Student: The target is a carboxymuconolactone decarboxylase family protein from Gammaproteobacteria.

Its sequence is: MLQRIDFVKSHTSAFNTMLQMENYLSDISIGYKLKGLIKIRASMLNECAFCIDMHTSQARAKGESEQRIYALSAWRKSKLFNEEERIALALTEEITLTNPQDLSDQTYQQGLEQFGEKGFVEIIMQITAINAWNRIAIATRMEKSADGE

The starting minibinder is: SLLDRLIKARLQKAFELFTALLQEAYEKWLAAKKNGDKEKAKKYSRIMDKMAAHIFNILDVKSDPDYGKAEAIFARSEELEAEFKAIN

This is the structural model for those sequences.
Amino acid sequence: MLQRIDFVKSHTSAFNTMLQMENYLSDISIGYKLKGLIKIRASMLNECAFCIDMHTSQARAKGESEQRIYALSAWRKSKLFNEEERIALALTEEITLTNPQDLSDQTYQQGLEQFGEKGFVEIIMQITAINAWNRIAIATRMEKSADGE
Amino acid sequence: SLLDRLIKARLQKAFELFTALLQEAYEKWLAAKKNGDKEKAKKYSRIMDKMAAHIFNILDVKSDPDYGKAEAIFARSEELEAEFKAIN
């Protein structure tokens, strides 16, 4: 309900550390549309309401459809996602939800084939970063700044 | 393209500058609070919010370069640098 710790303002060194990760992610080969799907799906899996709101709003501002966002909760049975997207979504689930099973050999091989080693590592880093943000936001009950900028 | 590379390089420099300025603003915010200077503390708090938002905007344009958006980033950078200097 109320914000616990003001992560951004009261712990700027930790915040800047996360910003260095975002700087790396700003230069990777994975396009913004696919990054958006990864961030939304991970945020859904971790039930981070703040992150879901932020990343769905950002995706819509860049042209993502509401129907595709709605379908992310059941993407396996939806026809709205291409093979590249489906492999990224499978990676997102299996790397986010590591218990009782870690990343399967099948999804690992599909990811390597689809993205190459460099692109695969870039996707791992995107998934890791959004999971970290989800945990920070949940643990600190993060809220939007009063200025809204 | 050569233009995209130049824009990205300038945006990277802006990112580096503003992460350093955010850290500096934080330190000045702490000092103002310790000294009981409520007006300076409020001003540093506001500029920190603006700097954080600006850093995310820098990263967004860096990931998908656009000349007009980049020029808006650079103009905003000048505004925020001037505002921060005026507090000091």

Tutor: All structures and effects here are computed predictions of the binding interface, not measurements.

Student: With the starting binder as the reference, how does the substitution Arg76Lys affect the favourability of binding?

Tutor: It is predicted to stay about the same, so the reference stands. Arg76, in the binder's third helix, forms a salt bridge with target Glu149. Lysine keeps the charge but finds no steady partner, suggesting that this bridge contributes little.

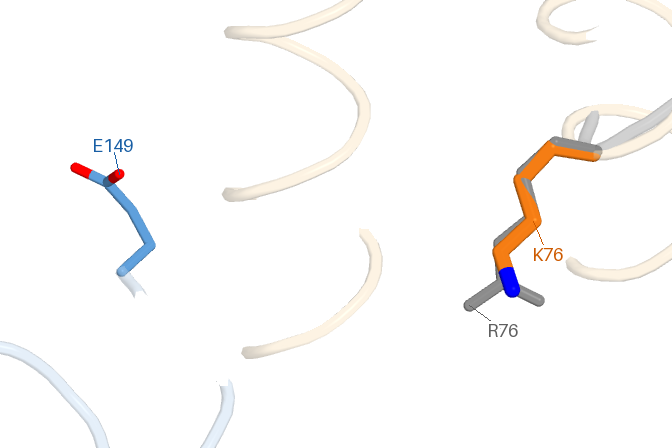
Arg76Lys near target Glu149, with the old side chain in gray, the new one in orange and target residues in blue. Here and below, any dashes link polar atoms that lie close in one sampled model; only those that persist from model to model count as bonds in the text.

Student: With Leu59Tyr, would the binder hold the target more firmly?

Tutor: No, far less firmly in the prediction, so leucine stays. From the second helix, Leu59 rests against target Glu22 and Asn23. Tyrosine may be too bulky there, but the variant has no reliable pose from which to read new contacts.

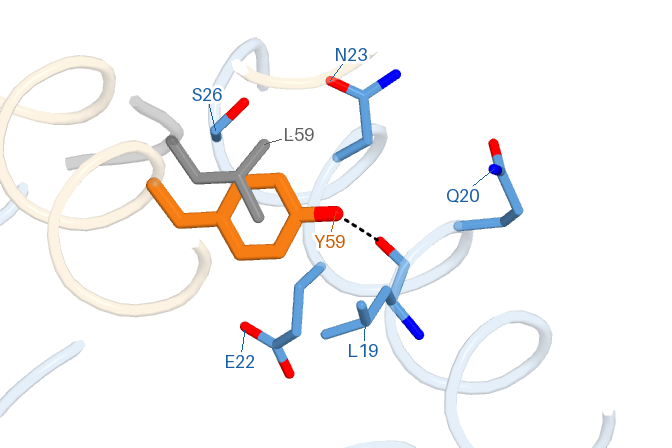
Leu59Tyr with target Leu19, Gln20, Glu22, Asn23 and Ser26.

Student: Which direction does binding move with Asp60Trp/Asp64Met?

Tutor: Downward, as modelled, and both are dropped. Asp60 in the second helix forms a salt bridge with target Lys62, while Asp64 in the following loop grazes target Tyr32. Tryptophan lies against that lysine, and methionine against both residues. The added bulk may not repay the lost charge pairing, though the substitutions' effects cannot be separated.

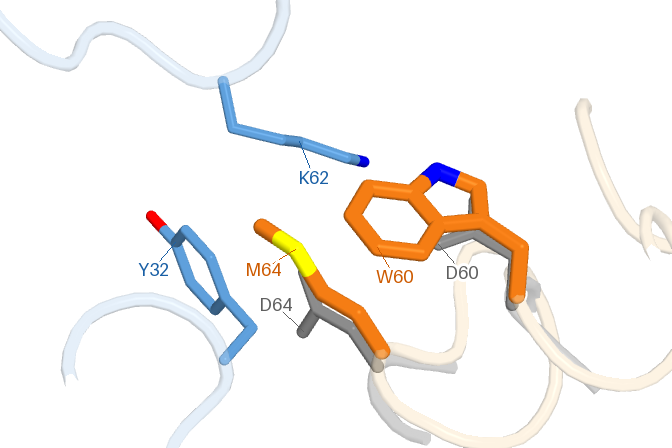
Asp60Trp/Asp64Met with target Tyr32 and Lys62.

Student: Would Lys50Ala be a step backward?

Tutor: No, the prediction is more like standing still, and the reference stays. Lys50 in the second helix only brushes target Glu149. With alanine, a backbone hydrogen bond to target Asp147 appears, without evident benefit.

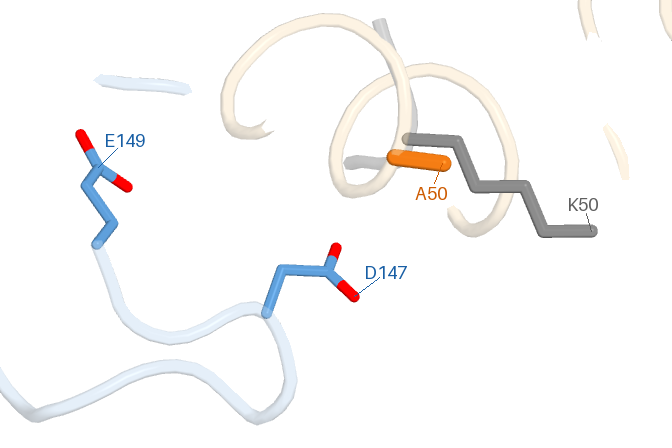
Lys50Ala with target Asp147 and Glu149.

Student: Does Phe15Arg weaken the interaction?

Tutor: Yes, the predicted weakening is large, so it is discarded. The binder's Phe15, in the first helix, covers target Leu19, Gln20 and Asn23. Flexible, charged arginine retains only Leu19. New contacts form elsewhere, but binder Ala52, Phe56 and Leu59 each lose a partner, suggesting that the ring helps seat the second helix too.

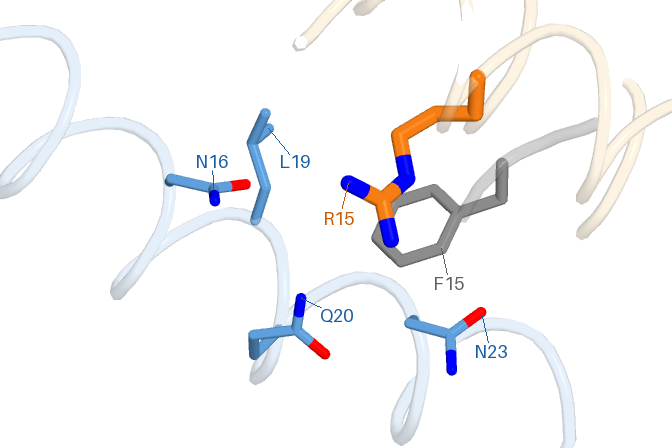
Phe15Arg with target Asn16, Leu19, Gln20 and Asn23.

Student: How does Phe15Ala/Ser45Glu affect the favourability of binding?

Tutor: It falls sharply in the model, and neither is kept. In the second helix, Glu45 replaces serine's hydrogen bond to target Lys9 with a salt bridge. Alanine, however, makes no steady contact, and binder Gln12 loses its hydrogen bond to target Asn23. The missing ring is the likely culprit, but this variant does not isolate it.

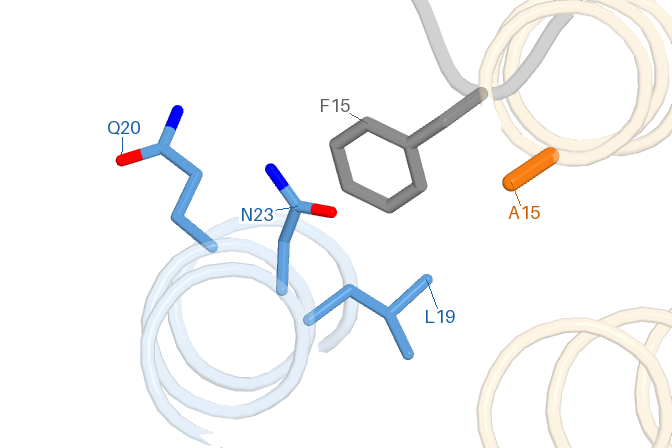
Phe15Ala with target Leu19, Gln20 and Asn23.

Student: Would Arg76Gln give a firmer hold?

Tutor: No, the expected hold is about as firm as before, leaving the reference unchanged. Neutral glutamine gives up the bridge to target Glu149 and gains nothing steady. As with lysine, that bridge seems dispensable.

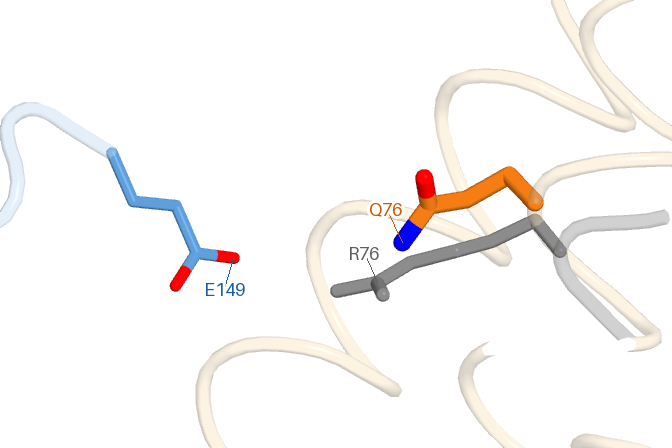
Arg76Gln near target Glu149.

Student: Which way does binding move with Tyr26Asn?

Tutor: Upward in the prediction, making this the new reference. Tyr26, in the first helix, lies across target Lys9, Ser10 and Thr12 and hydrogen-bonds to the Ser10 backbone. Asparagine nestles against Thr12 and hydrogen-bonds to it. A compact polar group may fit this spot better than a broad ring.

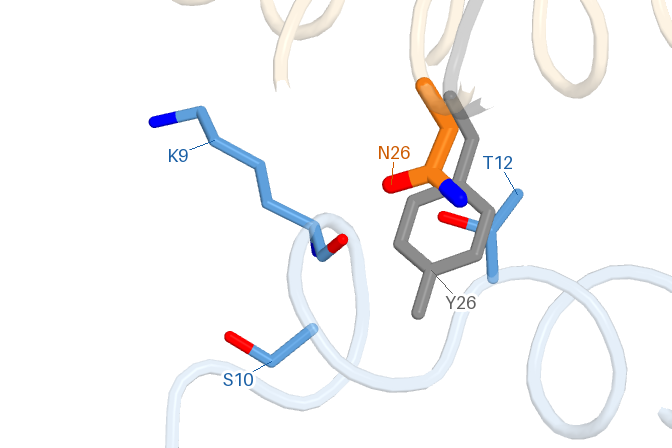
Tyr26Asn with target Lys9, Ser10 and Thr12.

Student: Would Gln23Leu/Ala52Ile be a step backward?

Tutor: No, it is a predicted step forward, and both join Asn26 in the reference. Gln23 in the first helix only skims target Thr12, Ser13 and Asn16, whereas leucine settles against Thr12 and Asn16. In the second helix, Ile52 keeps alanine's contact with the target's Phe15 and also reaches its Val8. Binder Thr19 loses a backbone hydrogen bond to target Asn16. Fuller hydrophobic packing plausibly outweighs that, although neither substitution can take the credit alone.

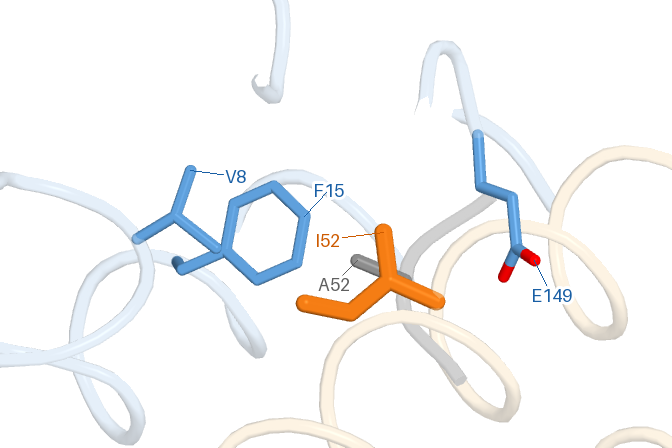
Ala52Ile with target Val8, Phe15 and Glu149.

Student: Does Phe15Leu weaken the interaction?

Tutor: Yes, severely in the model, so phenylalanine stays. Leucine touches target Asn23 but lets go of Leu19 and Gln20. Being hydrophobic is apparently insufficient without the ring's reach and flat face.

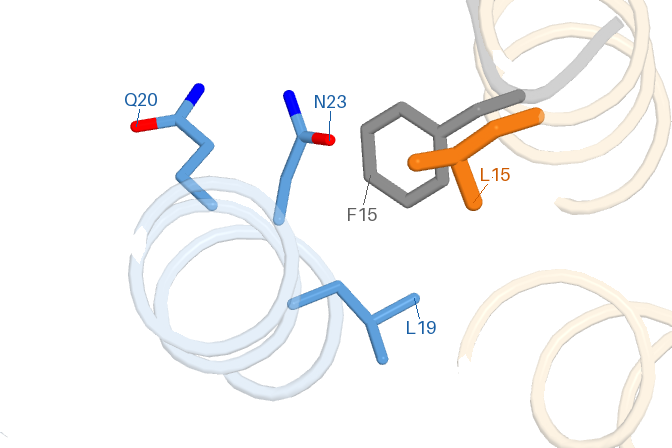
Phe15Leu with target Leu19, Gln20 and Asn23.

Student: What does Phe15Val do to the favourability of binding?

Tutor: The predicted drop is steep, and it is set aside. Valine is shorter still, leaving target Leu19 and Gln20 and scarcely reaching Asn23. New contacts from binder Leu59 and Lys62 to target Ser26 evidently do not compensate.

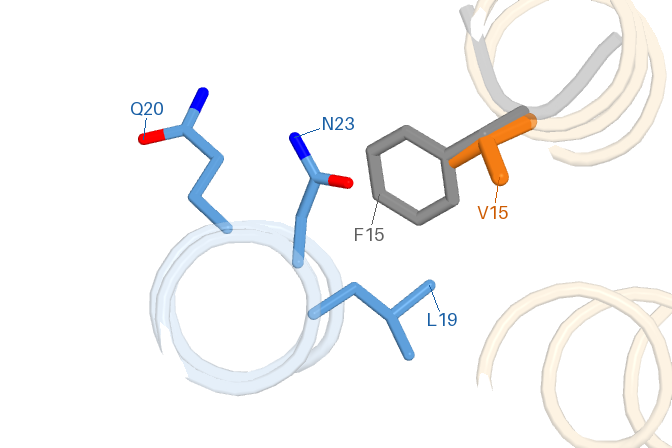
Phe15Val with target Leu19, Gln20 and Asn23.

Student: With Asn26Tyr/Ile52Ala, would the binder hold on more firmly?

Tutor: No, less firmly by prediction, so Asn26 and Ile52 remain. Tyrosine regains its old contacts but gives up the hydrogen bonds that asparagine makes in the reference, to target Thr12 and the Lys9 backbone. Alanine loses target Val8. This agrees with the earlier gains, without revealing how much Ile52 contributes by itself.

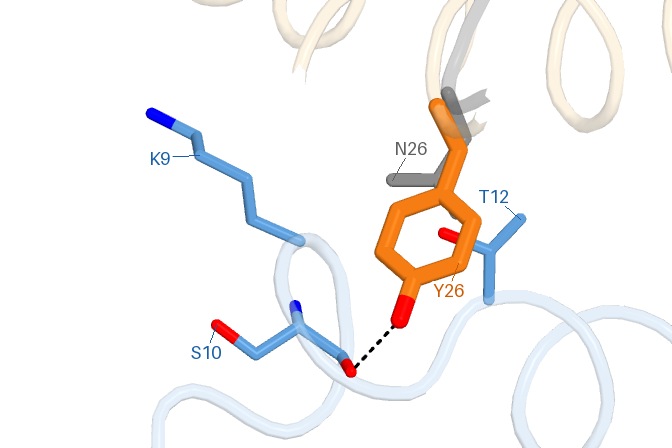
Asn26Tyr with target Lys9, Ser10 and Thr12.

Student: Which direction does binding move with Leu22Phe?

Tutor: Predicted binding stays flat, and leucine is retained. Leu22 in the first helix meets the target's Thr12 and Phe15. The ring keeps these and adds Val8, but binder Asn26 loses its hydrogen bond to Thr12. The gains and the loss may cancel.

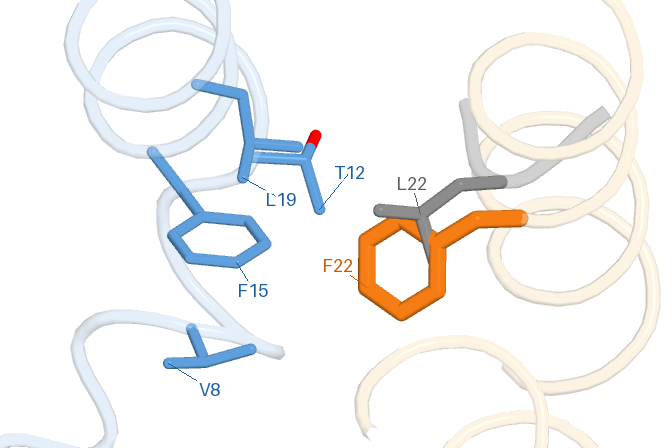
Leu22Phe with target Val8, Thr12, Phe15 and Leu19.

Student: Would Ala53Glu be a step backward?

Tutor: No, the model shows no real movement, so the reference stands. Neither the reference's alanine nor glutamate makes a steady target contact from this second-helix position, which probably explains the indifference.

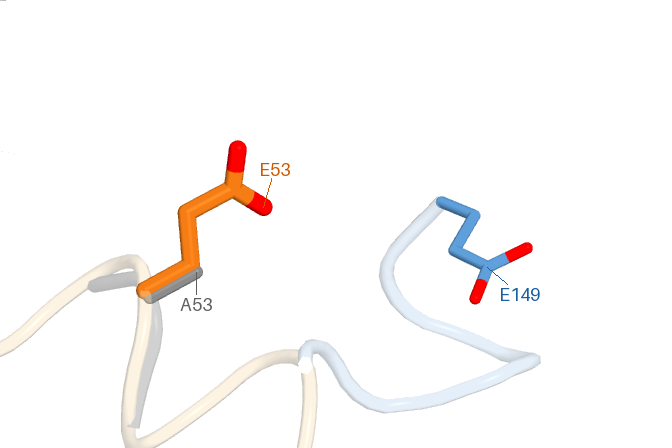
Ala53Glu near target Glu149.

Student: Does Ser63His weaken the interaction?

Tutor: No, the computed interaction is essentially unaffected, and serine stays. Ser63, ending the second helix, touches target Ser26. Histidine also reaches Gly31, Tyr32 and Lys35 and hydrogen-bonds to the Ile30 backbone. Meanwhile, binder Asp64 loses the Tyr32 contact and the salt bridge to target Lys62 that it has in the reference. This looks like an even trade.

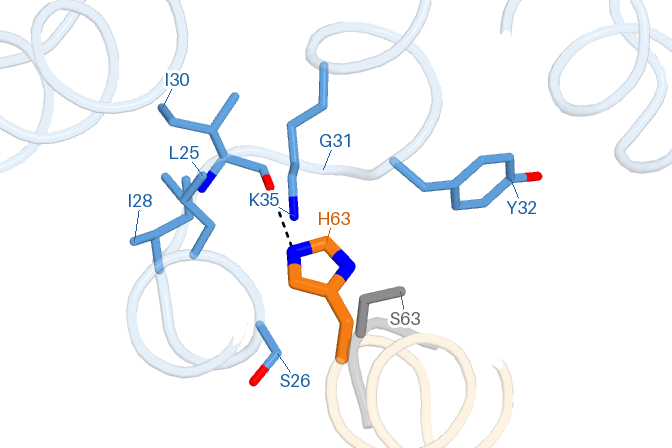
Ser63His with target Leu25, Ser26, Ile28, Ile30, Gly31, Tyr32 and Lys35.

Student: How is the favourability of binding affected by Phe15His?

Tutor: It is predicted to fall a long way, so histidine is not adopted. Its smaller, more polar ring keeps target Leu19 and Asn23 but misses Gln20. Aromatic character alone seems insufficient, with size and a nonpolar face probably mattering too.

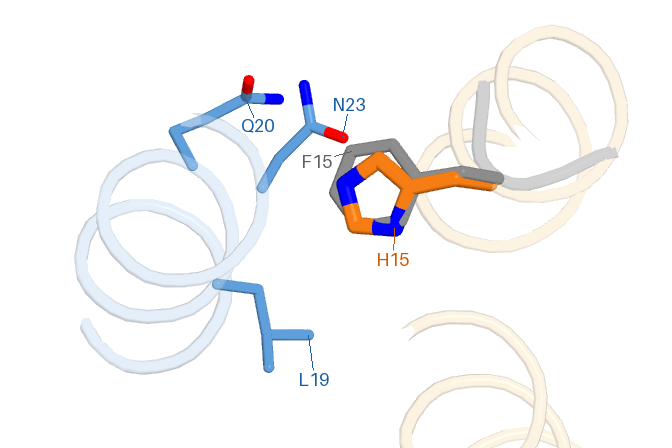
Phe15His with target Leu19, Gln20 and Asn23.

Student: Would Phe15Tyr/Asp60Gly give a firmer hold?

Tutor: No, the modelled hold is much looser, and both are dropped. Tyrosine still meets target Leu19 and Asn23, and hydrogen-bonds to the backbone of Leu19 and Gln20, but no longer lies against Gln20. Glycine forfeits the salt bridge to target Lys62 and, being flexible, may destabilize its helix. Either substitution could be responsible.

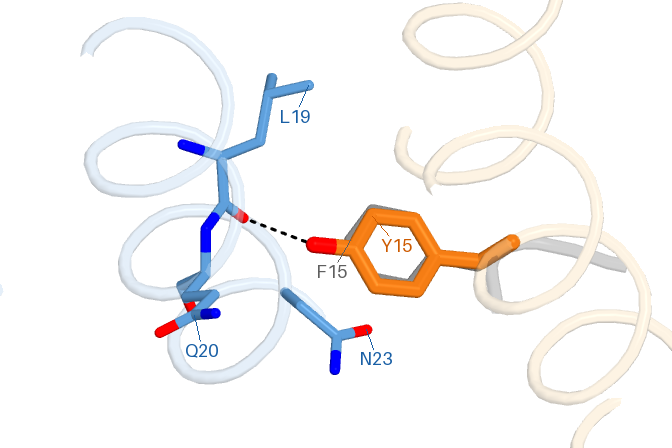
Phe15Tyr with target Leu19, Gln20 and Asn23.

Student: Which way does binding move with Ile52Leu/Lys62Tyr?

Tutor: Far downward in the prediction, so neither is carried forward. Leucine keeps the target's Phe15 but misses its Val8. The binder's Lys62, in the second helix, hydrogen-bonds to target Asn23 and touches Ser26. Tyrosine rests on Ser26 and Asp27 without that bond, and binder Asp64 again loses its partners. The damage cannot be assigned to just one substitution.

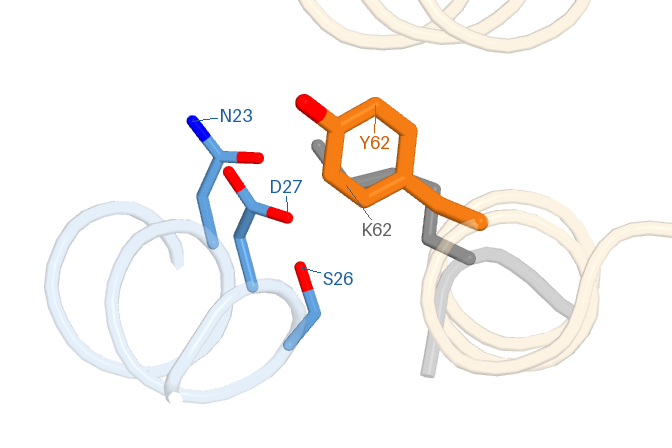
Lys62Tyr with target Asn23, Ser26 and Asp27.

Student: Which design comes out best overall?

Tutor: The one carrying Gln23Leu/Tyr26Asn/Ala52Ile, which is predicted to bind far better than the start, with a confidently modelled interface.

Its sequence is: SLLDRLIKARLQKAFELFTALLLEANEKWLAAKKNGDKEKAKKYSRIMDKMIAHIFNILDVKSDPDYGKAEAIFARSEELEAEFKAIN

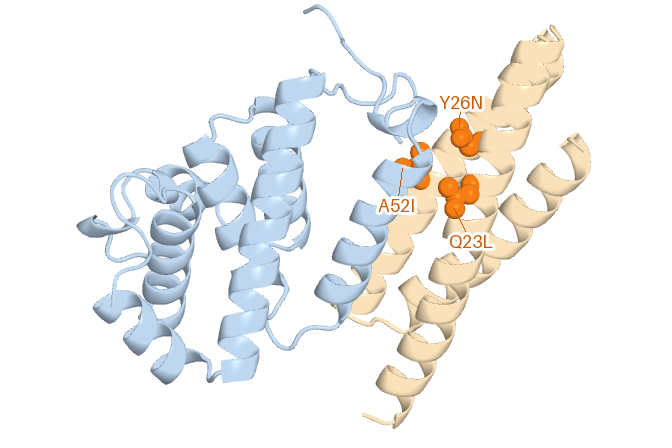
The whole final complex, with the target in pale blue, the binder in pale orange and side chains that differ from the start as orange spheres.

Student: What does this target want from a binder?

Tutor: The predictions favor close packing from the binder's first two helices, above all phenylalanine at position 15, spanning target Leu19, Gln20 and Asn23. Hydrophobic Leu22, Leu23, Ile52, Ile55 and Phe56 cover the target's Val8, Thr12, Phe15, Asn16 and Leu19, while Leu59 fits against its Glu22 and Asn23. At position 26, compact, hydrogen-bonding asparagine is preferred to tyrosine.

Polar partners complete the modelled interface. Binder Ser45 and Asp49 engage target Lys9, binder Gln12 and Lys62 hydrogen-bond to target Asn23, and binder Asp60 and Asp64 pair with target Lys62. These are sensible to preserve, though none is tested alone.

The predictions argue against replacing the binder's Phe15 or putting tyrosine at 59. They show little to gain from the substitutions tried at 50, 53 and 76, near the target's acidic tail, or from larger side chains at 22 and 63, whose extra contacts come at a neighbour's expense.